# Editing a minibinder against a Dyella polyketide cyclase

The target was a polyketide cyclase from Dyella.

Target sequence: MLSVSEAAELNVPADVVWKTLGDFGAADRYLDVVERCELRHHGSSVERLLHLRGGGLVHERLVQDCPHDRALRYTIVDSPLPVADYVSTLRVDALDGERCRVSWSATFDPDGAAEEQARDAVAAIYRMGFDGLRRLHAT

Starting binder: SSRELRRALKRILFKPAFDLADELMEEAREERRERGEGEDDEAEDRESDEIIIIAMMLAIALANRQ

In silico complex, binder last:
């Protein structure tokens, strides 16, 4: 079982970033590889479909939603990515009234790639997300 | 099964795509050193991330065309 943990400081208030990250259907706003994100309800479960640029579909399920702590946890139901048994946590912590720290972590197994390659791919996706959040909130 | 085929395609496509990405990242680091530009670790990390993401997205696109 592999783990990835990435964090970034943003010059954006925590509640502002959480409006975006805490919206499970808004992933296309900060992940450049996602062309479209669809929110789905499957029974009592909240799920999302991430339509990737160039084709491919990532199907994810929200497994824990803690808005009071600005945190959520989700898993992959089905995905073309080189990972298996993926569980992820997103968290936003206020640093002060105008800045926050975003933390994005996961545990998973490699699936179709070497261990370091799978870790590097997940970490790269997370850092792309931090850059997307900076751009989204820049002006 | 369709699931077994997808797993086999992952192995066939991702490993070589990421191996190529590793070679490209090595080549990019050497070119930066030759130009005297290799001191910015964050710029180097961003270039590496871009290469990795492109390789991953290409592998996914090829697998999805099946």
């Amino acid at each position: 079982m592999l783990s990835v943990s990435e964090a970034a400081e943003l010059n954006v208030p925590a509640d502002v970033v959480w409006k975006t990250l805490g919206d499970f259907g808004a992933a296309d706003r900060y992940l450049d590889v996602v062309e479209r994100c669809e929110l789905r309800h499957h029974g009592s479960s909240v799920e999302r479909l991430l339509h990737l640029r160039g084709g491919g579909l990532v199907h994810e399920r929200l497994v824990q939603d803690c808005p009071h702590d600005r945190a959520l946890r989700y898993t992959i139901v089905d995905s073309p990515l080189p990972v298996a048994d993926y569980v992820s946590t997103l968290r936003v912590d206020a640093l002060d009234g105008e800045r926050c720290r975003v933390s994005w972590s996961a545990t998973f197994d490699p699936d179709g790639a070497a261990e370091e390659q799978a870790r590097d791919a997940v970490a790269a996706i997370y850092r792309m997300g931090f850059d997307g959040l900076r751009r989204l909130h820049a002006t | 099964s369709s699931r077994e085929l997808r797993r086999a395609l992952k192995r066939i496509l991702f490993k070589p795509a990421f191996d190529l990405a590793d070679e490209l990242m090595e080549e990019a680091r050497e070119e930066r050193r030759e130009r005297g530009e290799g001191e910015d670790d964050e710029a180097e990390d961003r270039e590496s991330d871009e290469i990795i993401i492109i390789a991953m997205m290409l592998a996914i696109a090829l697998a999805n065309r099946q």

Nothing was measured experimentally; all structures and binding effects were computational predictions.

## Step 1: F14Y/K15S

In the binder's first helix, F14 rested on target loop residues P80, L81 and P82, while K15 formed a backbone-to-backbone hydrogen bond with target G112. Relative to the parent, the best design so far, F14Y/K15S greatly weakened the predicted association. No reliable binding pose emerged, so contacts could not explain the loss, and the pair was discarded.

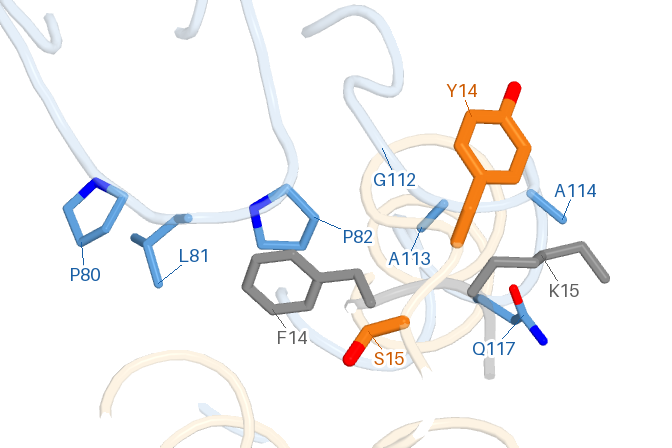
F14Y/K15S overlaid on the parent's pose near target P80, L81, P82 and G112, with old side chains gray, new ones orange and target residues blue. Here and below, any dashes link polar atoms that lie close in one sampled model; a bond that most other predictions lack is treated as absent in the text.

## Step 2: F18V/D22N

Binder F18 lay against target P82, A113, Q117 and A121, and binder D22 hydrogen-bonded to that same glutamine. F18V/D22N was predicted to be strongly destabilizing for binding. The variant could not be placed with confidence and was dropped. Valine may have been too short to replace the ring, although neither edit was tested alone.

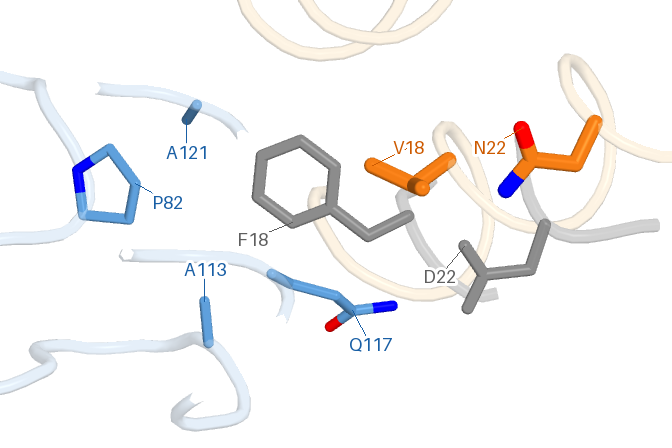
F18V/D22N beside target P82, A113, Q117 and A121.

## Step 3: I53F/A61Q

In the binder's second helix, I53 touched target A124 and M128, and A61 grazed target G54. With I53F/A61Q installed, the design was expected to be an inferior binder. F53 exchanged target A124 for V33, Q61 settled against target G54, and binder N64 gained a hydrogen bond to the backbone of target G55. The ring perhaps fitted less well than a branched side chain. The parent was kept.

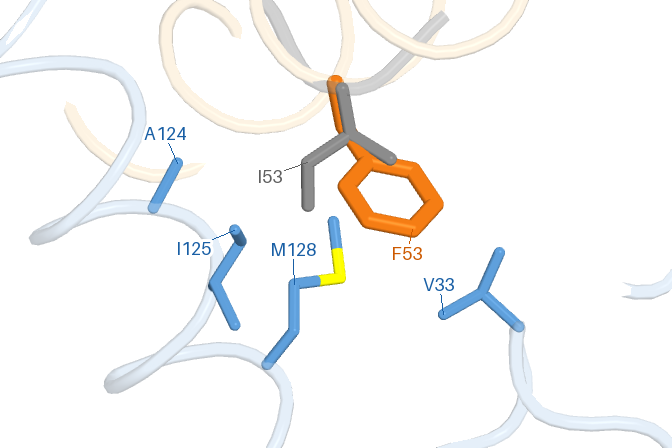
I53F among target V33, A124, I125 and M128.

## Step 4: F14K/A61E

Charges replaced binder F14, which covered target P80 through P82, and A61, which only brushed target G54. The computed effect of F14K/A61E on binding was strongly negative. No dependable pose was found, and the parent stayed. Lysine was probably a poor substitute for a flat ring on this nonpolar loop, though the glutamate may have contributed.

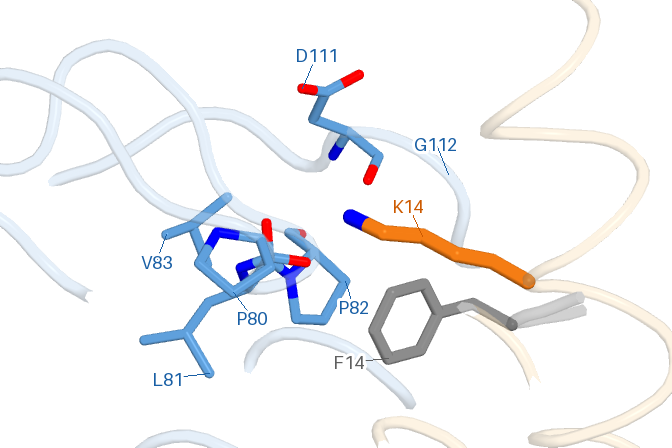
F14K overlaid on the parent's pose near target P80, L81 and P82.

## Step 5: I53V/I54E

Binder I53 contacted target A124 and M128, whereas its neighbor I54 had no lasting partner. Following I53V/I54E, the target was predicted to be bound better than by the parent. V53 retained its predecessor's contacts, and E54 made no steady ones. Binder M56 now reached target P82, and binder M57 reached target R53. The smaller valine may have let the helix settle, but its share could not be isolated. Both edits were carried forward.

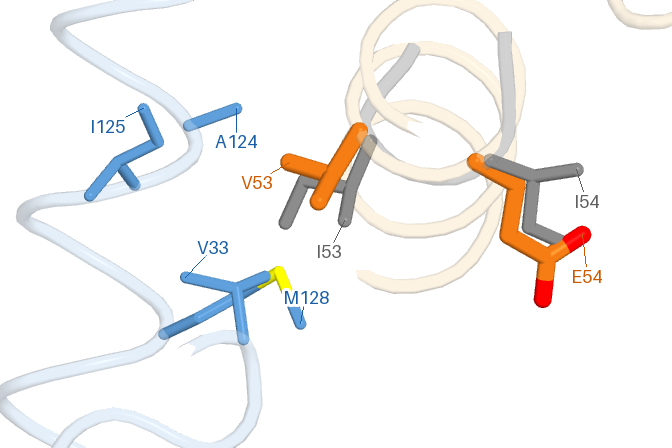
I53V/I54E with target V33, A124, I125 and M128.

## Step 6: F18L/D49A

Binder F18 spanned target P82, A113, Q117 and A121; binder D49 touched target A124 and formed a salt bridge with R127. Relative to the parent, F18L/D49A sharply weakened the modelled association. L18 kept only target Q117, A49 lost the salt bridge, and binder F14 and M56 lost loop contacts. Reduced packing and the missing charge could both have mattered. Neither edit was retained.

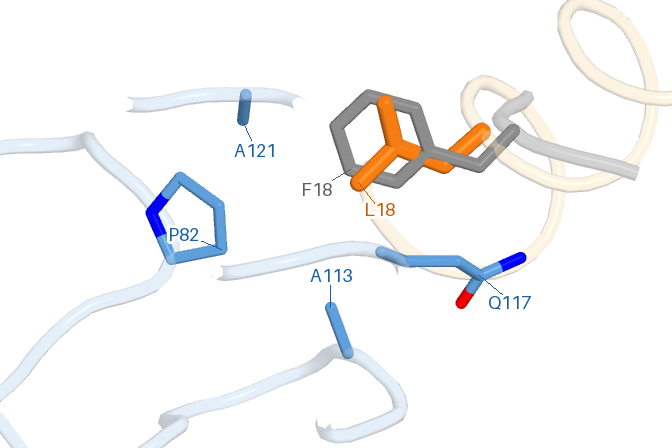
F18L beside target P82, A113, Q117 and A121.

## Step 7: D22E/M56F

Binder D22 now only skimmed target Q117, while M56 nestled against target L81, P82 and I125. The prediction classed D22E/M56F as destabilizing for binding. E22 hydrogen-bonded to the glutamine and F56 kept methionine's partners, but binder K10 lost its bond to target S79, and binder I60 left target P80. The rigid ring may have displaced its neighbors. The parent stood.

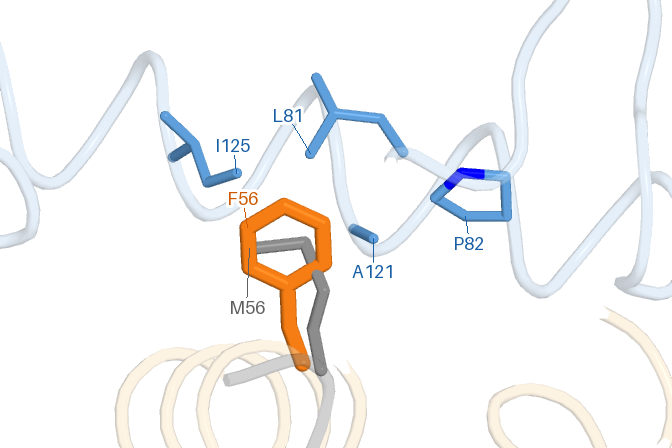
M56F among target L81, P82, A121 and I125.

## Step 8: F18L/I60Q

Binder F18 joined target P82 and A113 to Q117 and A121, and binder I60 lay on target L52 and P80. With F18L/I60Q installed, the design was predicted to be a far inferior binder and was set aside. Q60 preserved isoleucine's contacts, but L18 again lost target A113 and A121. The recurrence implicated leucine, although placing a polar amide against nonpolar residues could also have been costly.

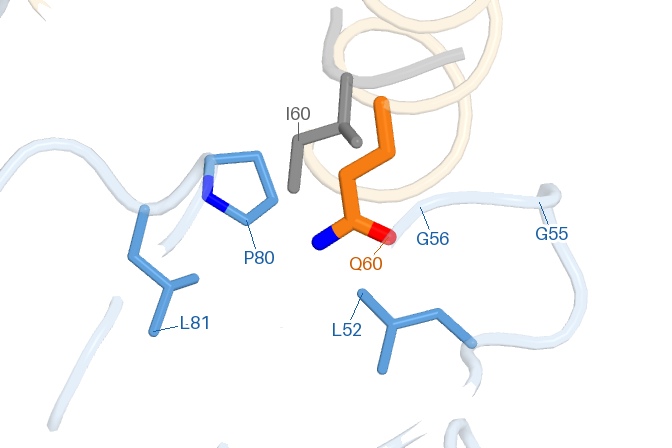
I60Q near target L52, G55, G56 and P80.

## Step 9: R11H/F18E

Binder R11 scarcely reached target G112, while F18 occupied its patch between target P82 and A121. The predicted effect of R11H/F18E on binding was severely negative. The variant had no trustworthy pose and was rejected. Burying a carboxylate in place of a phenyl ring was the likelier cause, since charged groups give up their surrounding water reluctantly.

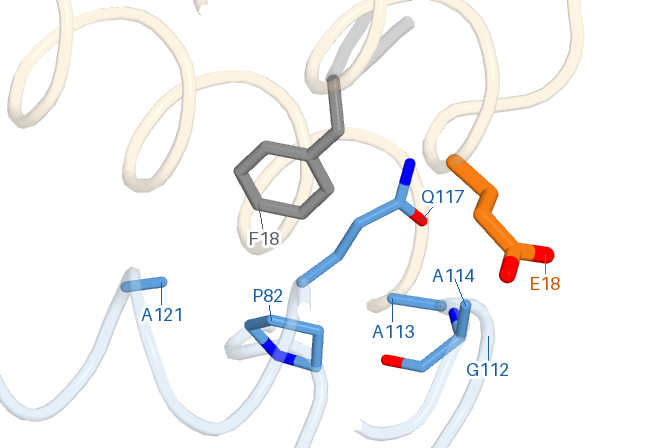
F18E overlaid on the parent's pose near target P82, A113, Q117 and A121.

## Step 10: K10R/E50R

Binder K10 hydrogen-bonded to the target backbone at S79 and L81, touched P80 and paired with D111. Binder E50 had no persistent contact. Following K10R/E50R, the target was expected to be bound better than by the parent.

R10 concentrated its packing and hydrogen bonding on target P80, and R50 merely brushed target M128. Binder R11 and F14 gained contact with target G112, while target L52 passed from binder I60 to M57. These shifts offered no clear explanation. Both edits entered the parent.

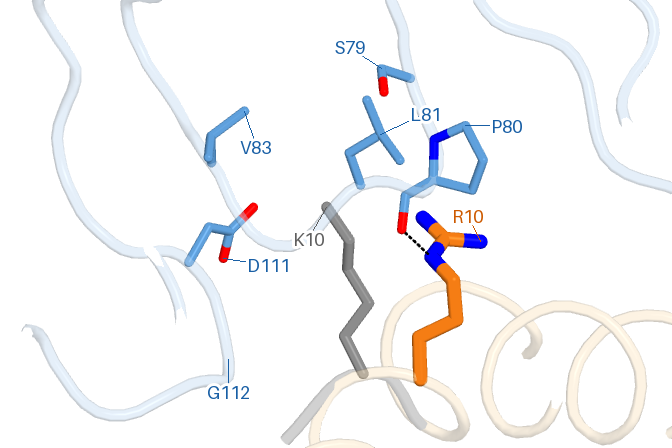
K10R beside target S79, P80, L81 and D111.

## Step 11: R10K/D45Q

Binder R10 engaged target P80, and binder D45 had no regular partner. Relative to the parent, R10K/D45Q left the predicted association essentially unaltered. Lysine recovered its earlier bonds, and Q45 leaned on target R127. This suggested that either basic residue could serve at position 10, and that E50R might have contributed to the preceding gain, though D45Q blurred the comparison. The parent was retained.

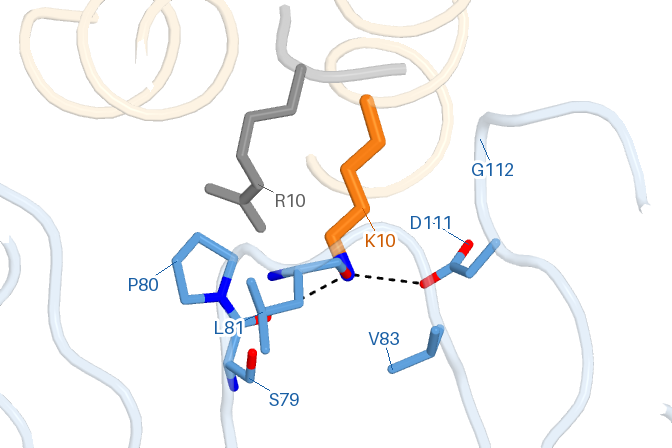
R10K beside target S79, P80, L81 and D111.

## Step 12: D49Y/M57E

Binder D49 touched target A124 and paired with R127, while binder M57 covered target V33, L52 and R53. D49Y/M57E was computed to be highly destabilizing for binding. The binder adopted another pose, in which neither new residue held a steady contact. Removing a salt bridge while putting charge on a largely nonpolar patch plausibly undid the original arrangement. The pair was discarded.

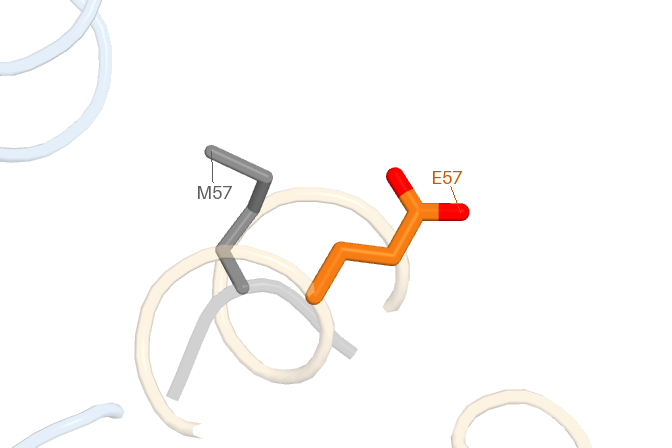
M57E with the old binder overlaid on the new pose and no target residue near enough to draw.

## Step 13: I52E/V53E

Binder I52 sat against target D120 and A121, and binder V53 against target A124, I125 and M128. The modelled effect of I52E/V53E on binding was strongly negative. No convincing pose remained, and the parent was kept. The glutamates would have faced a mostly hydrophobic helix surface, with possible repulsion from target D120.

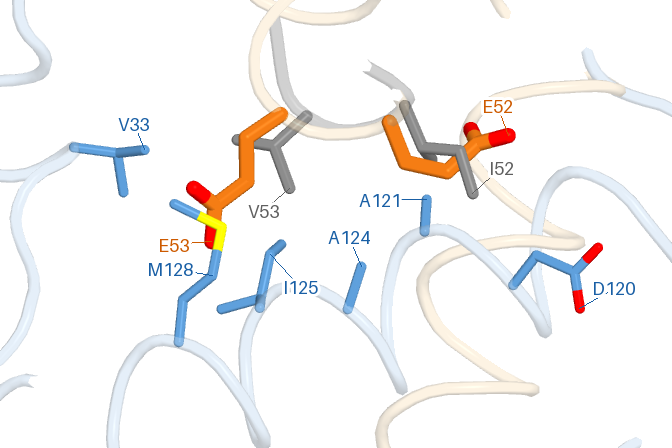
I52E/V53E overlaid on the parent's pose near target D120, A121, A124, I125 and M128.

## Step 14: F14Y/M57L

Binder F14 contacted target L81, P82 and G112, and binder M57 contacted target V33, L52 and R53. The predicted effect of F14Y/M57L on binding was roughly neutral, so the parent stayed. Both replacements kept those partners, and Y14 added target A113 and a hydrogen bond to the backbone of P80. Tyrosine could apparently be accommodated, which cast suspicion on K15S in step 1, although the parent had since changed.

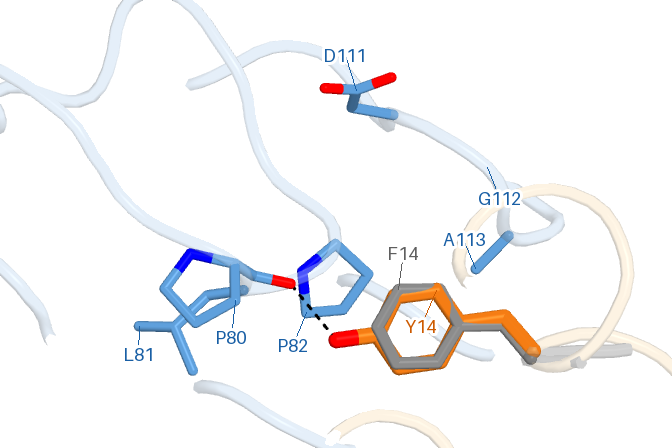
F14Y against target P80, L81, P82, G112 and A113.

## Step 15: I52V/I60L

Binder I52 touched target D120 and A121, and binder I60 touched target P80. Following I52V/I60L, the target was predicted to be bound worse than by the parent. L60 still met the proline, but V52 no longer reached target D120. Shortening position 52 was thus a plausible cause, though leucine's different shape could not be excluded. Neither edit was kept.

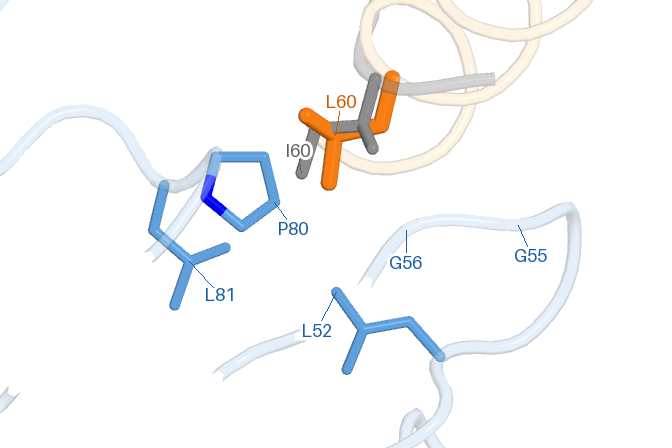
I60L near target L52, P80 and L81.

## Step 16: R7E/N64H

Binder R7 formed a salt bridge with target D111, and binder N64 lightly touched target G55 and G56. Relative to the parent, R7E/N64H hardly altered the computed association. E7 lay near the like charge of target D78, whereas H64 rested against both glycines, and binder I60 and A61 gained target L52 and G54, respectively. Added packing may have offset poorer electrostatics. The parent remained.

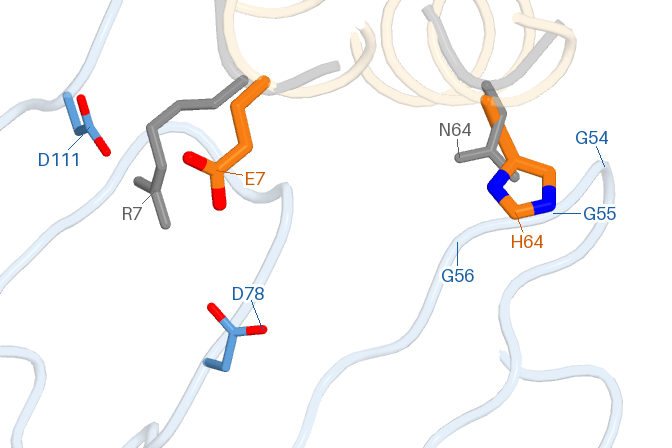
R7E/N64H with target G54, G55, G56, D78 and D111.

## Step 17: M56G/N64H

Binder M56 lay among target L81, P82 and I125, while binder N64 grazed target G55 and G56. M56G/N64H was predicted to destabilize binding and was not adopted. H64 touched target G55, but the binder's new glycine made no stable contact. Because N64H had been tolerated in step 16, the likelier cause was M56G, which removed a packing side chain and probably loosened the helix.

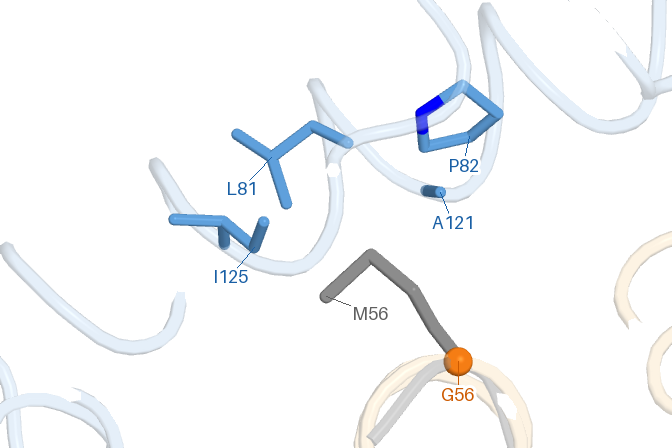
M56G among target L81, P82, A121 and I125.

## The final design: K10R/E50R/I53V/I54E

The best design came from step 10 and was predicted to bind far better than the start. Its confidently modelled interface included a salt bridge from binder E54 to target R53.

Final binder: SSRELRRALRRILFKPAFDLADELMEEAREERRERGEGEDDEAEDRESDRIIVEAMMLAIALANRQ

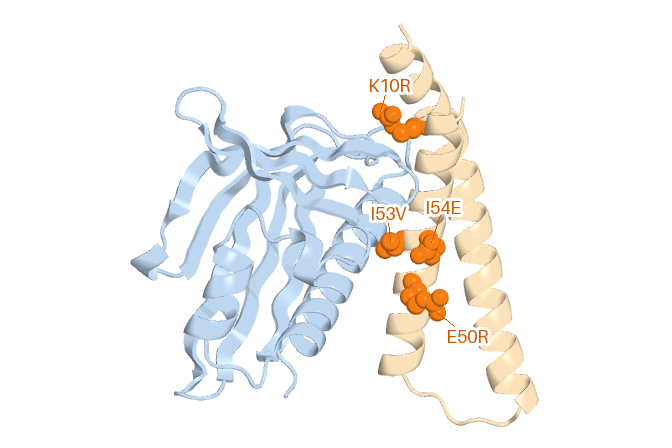
The final complex, with the target pale blue, the binder pale orange and side chains differing from the start as orange spheres.

The predictions favored a closely fitted hydrophobic core. On the binder's first helix, this meant phenylalanine or tyrosine at 14, over target L81 and P82, and phenylalanine at 18, reaching target A113 and A121. On the second, it meant isoleucine at 52 and 60, a small branched residue at 53, flexible methionine at 56, and methionine or leucine at 57. Around that core, they favored a basic residue at binder position 10 and aspartate at 49, opposite target R127.

Since edits came in pairs, these preferences remained inferences. The changes to avoid, by prediction, were charges at binder positions 14, 18, 52, 53 and 57, bulky rings at 53 and 56, and smaller side chains at 18, 52 and 56.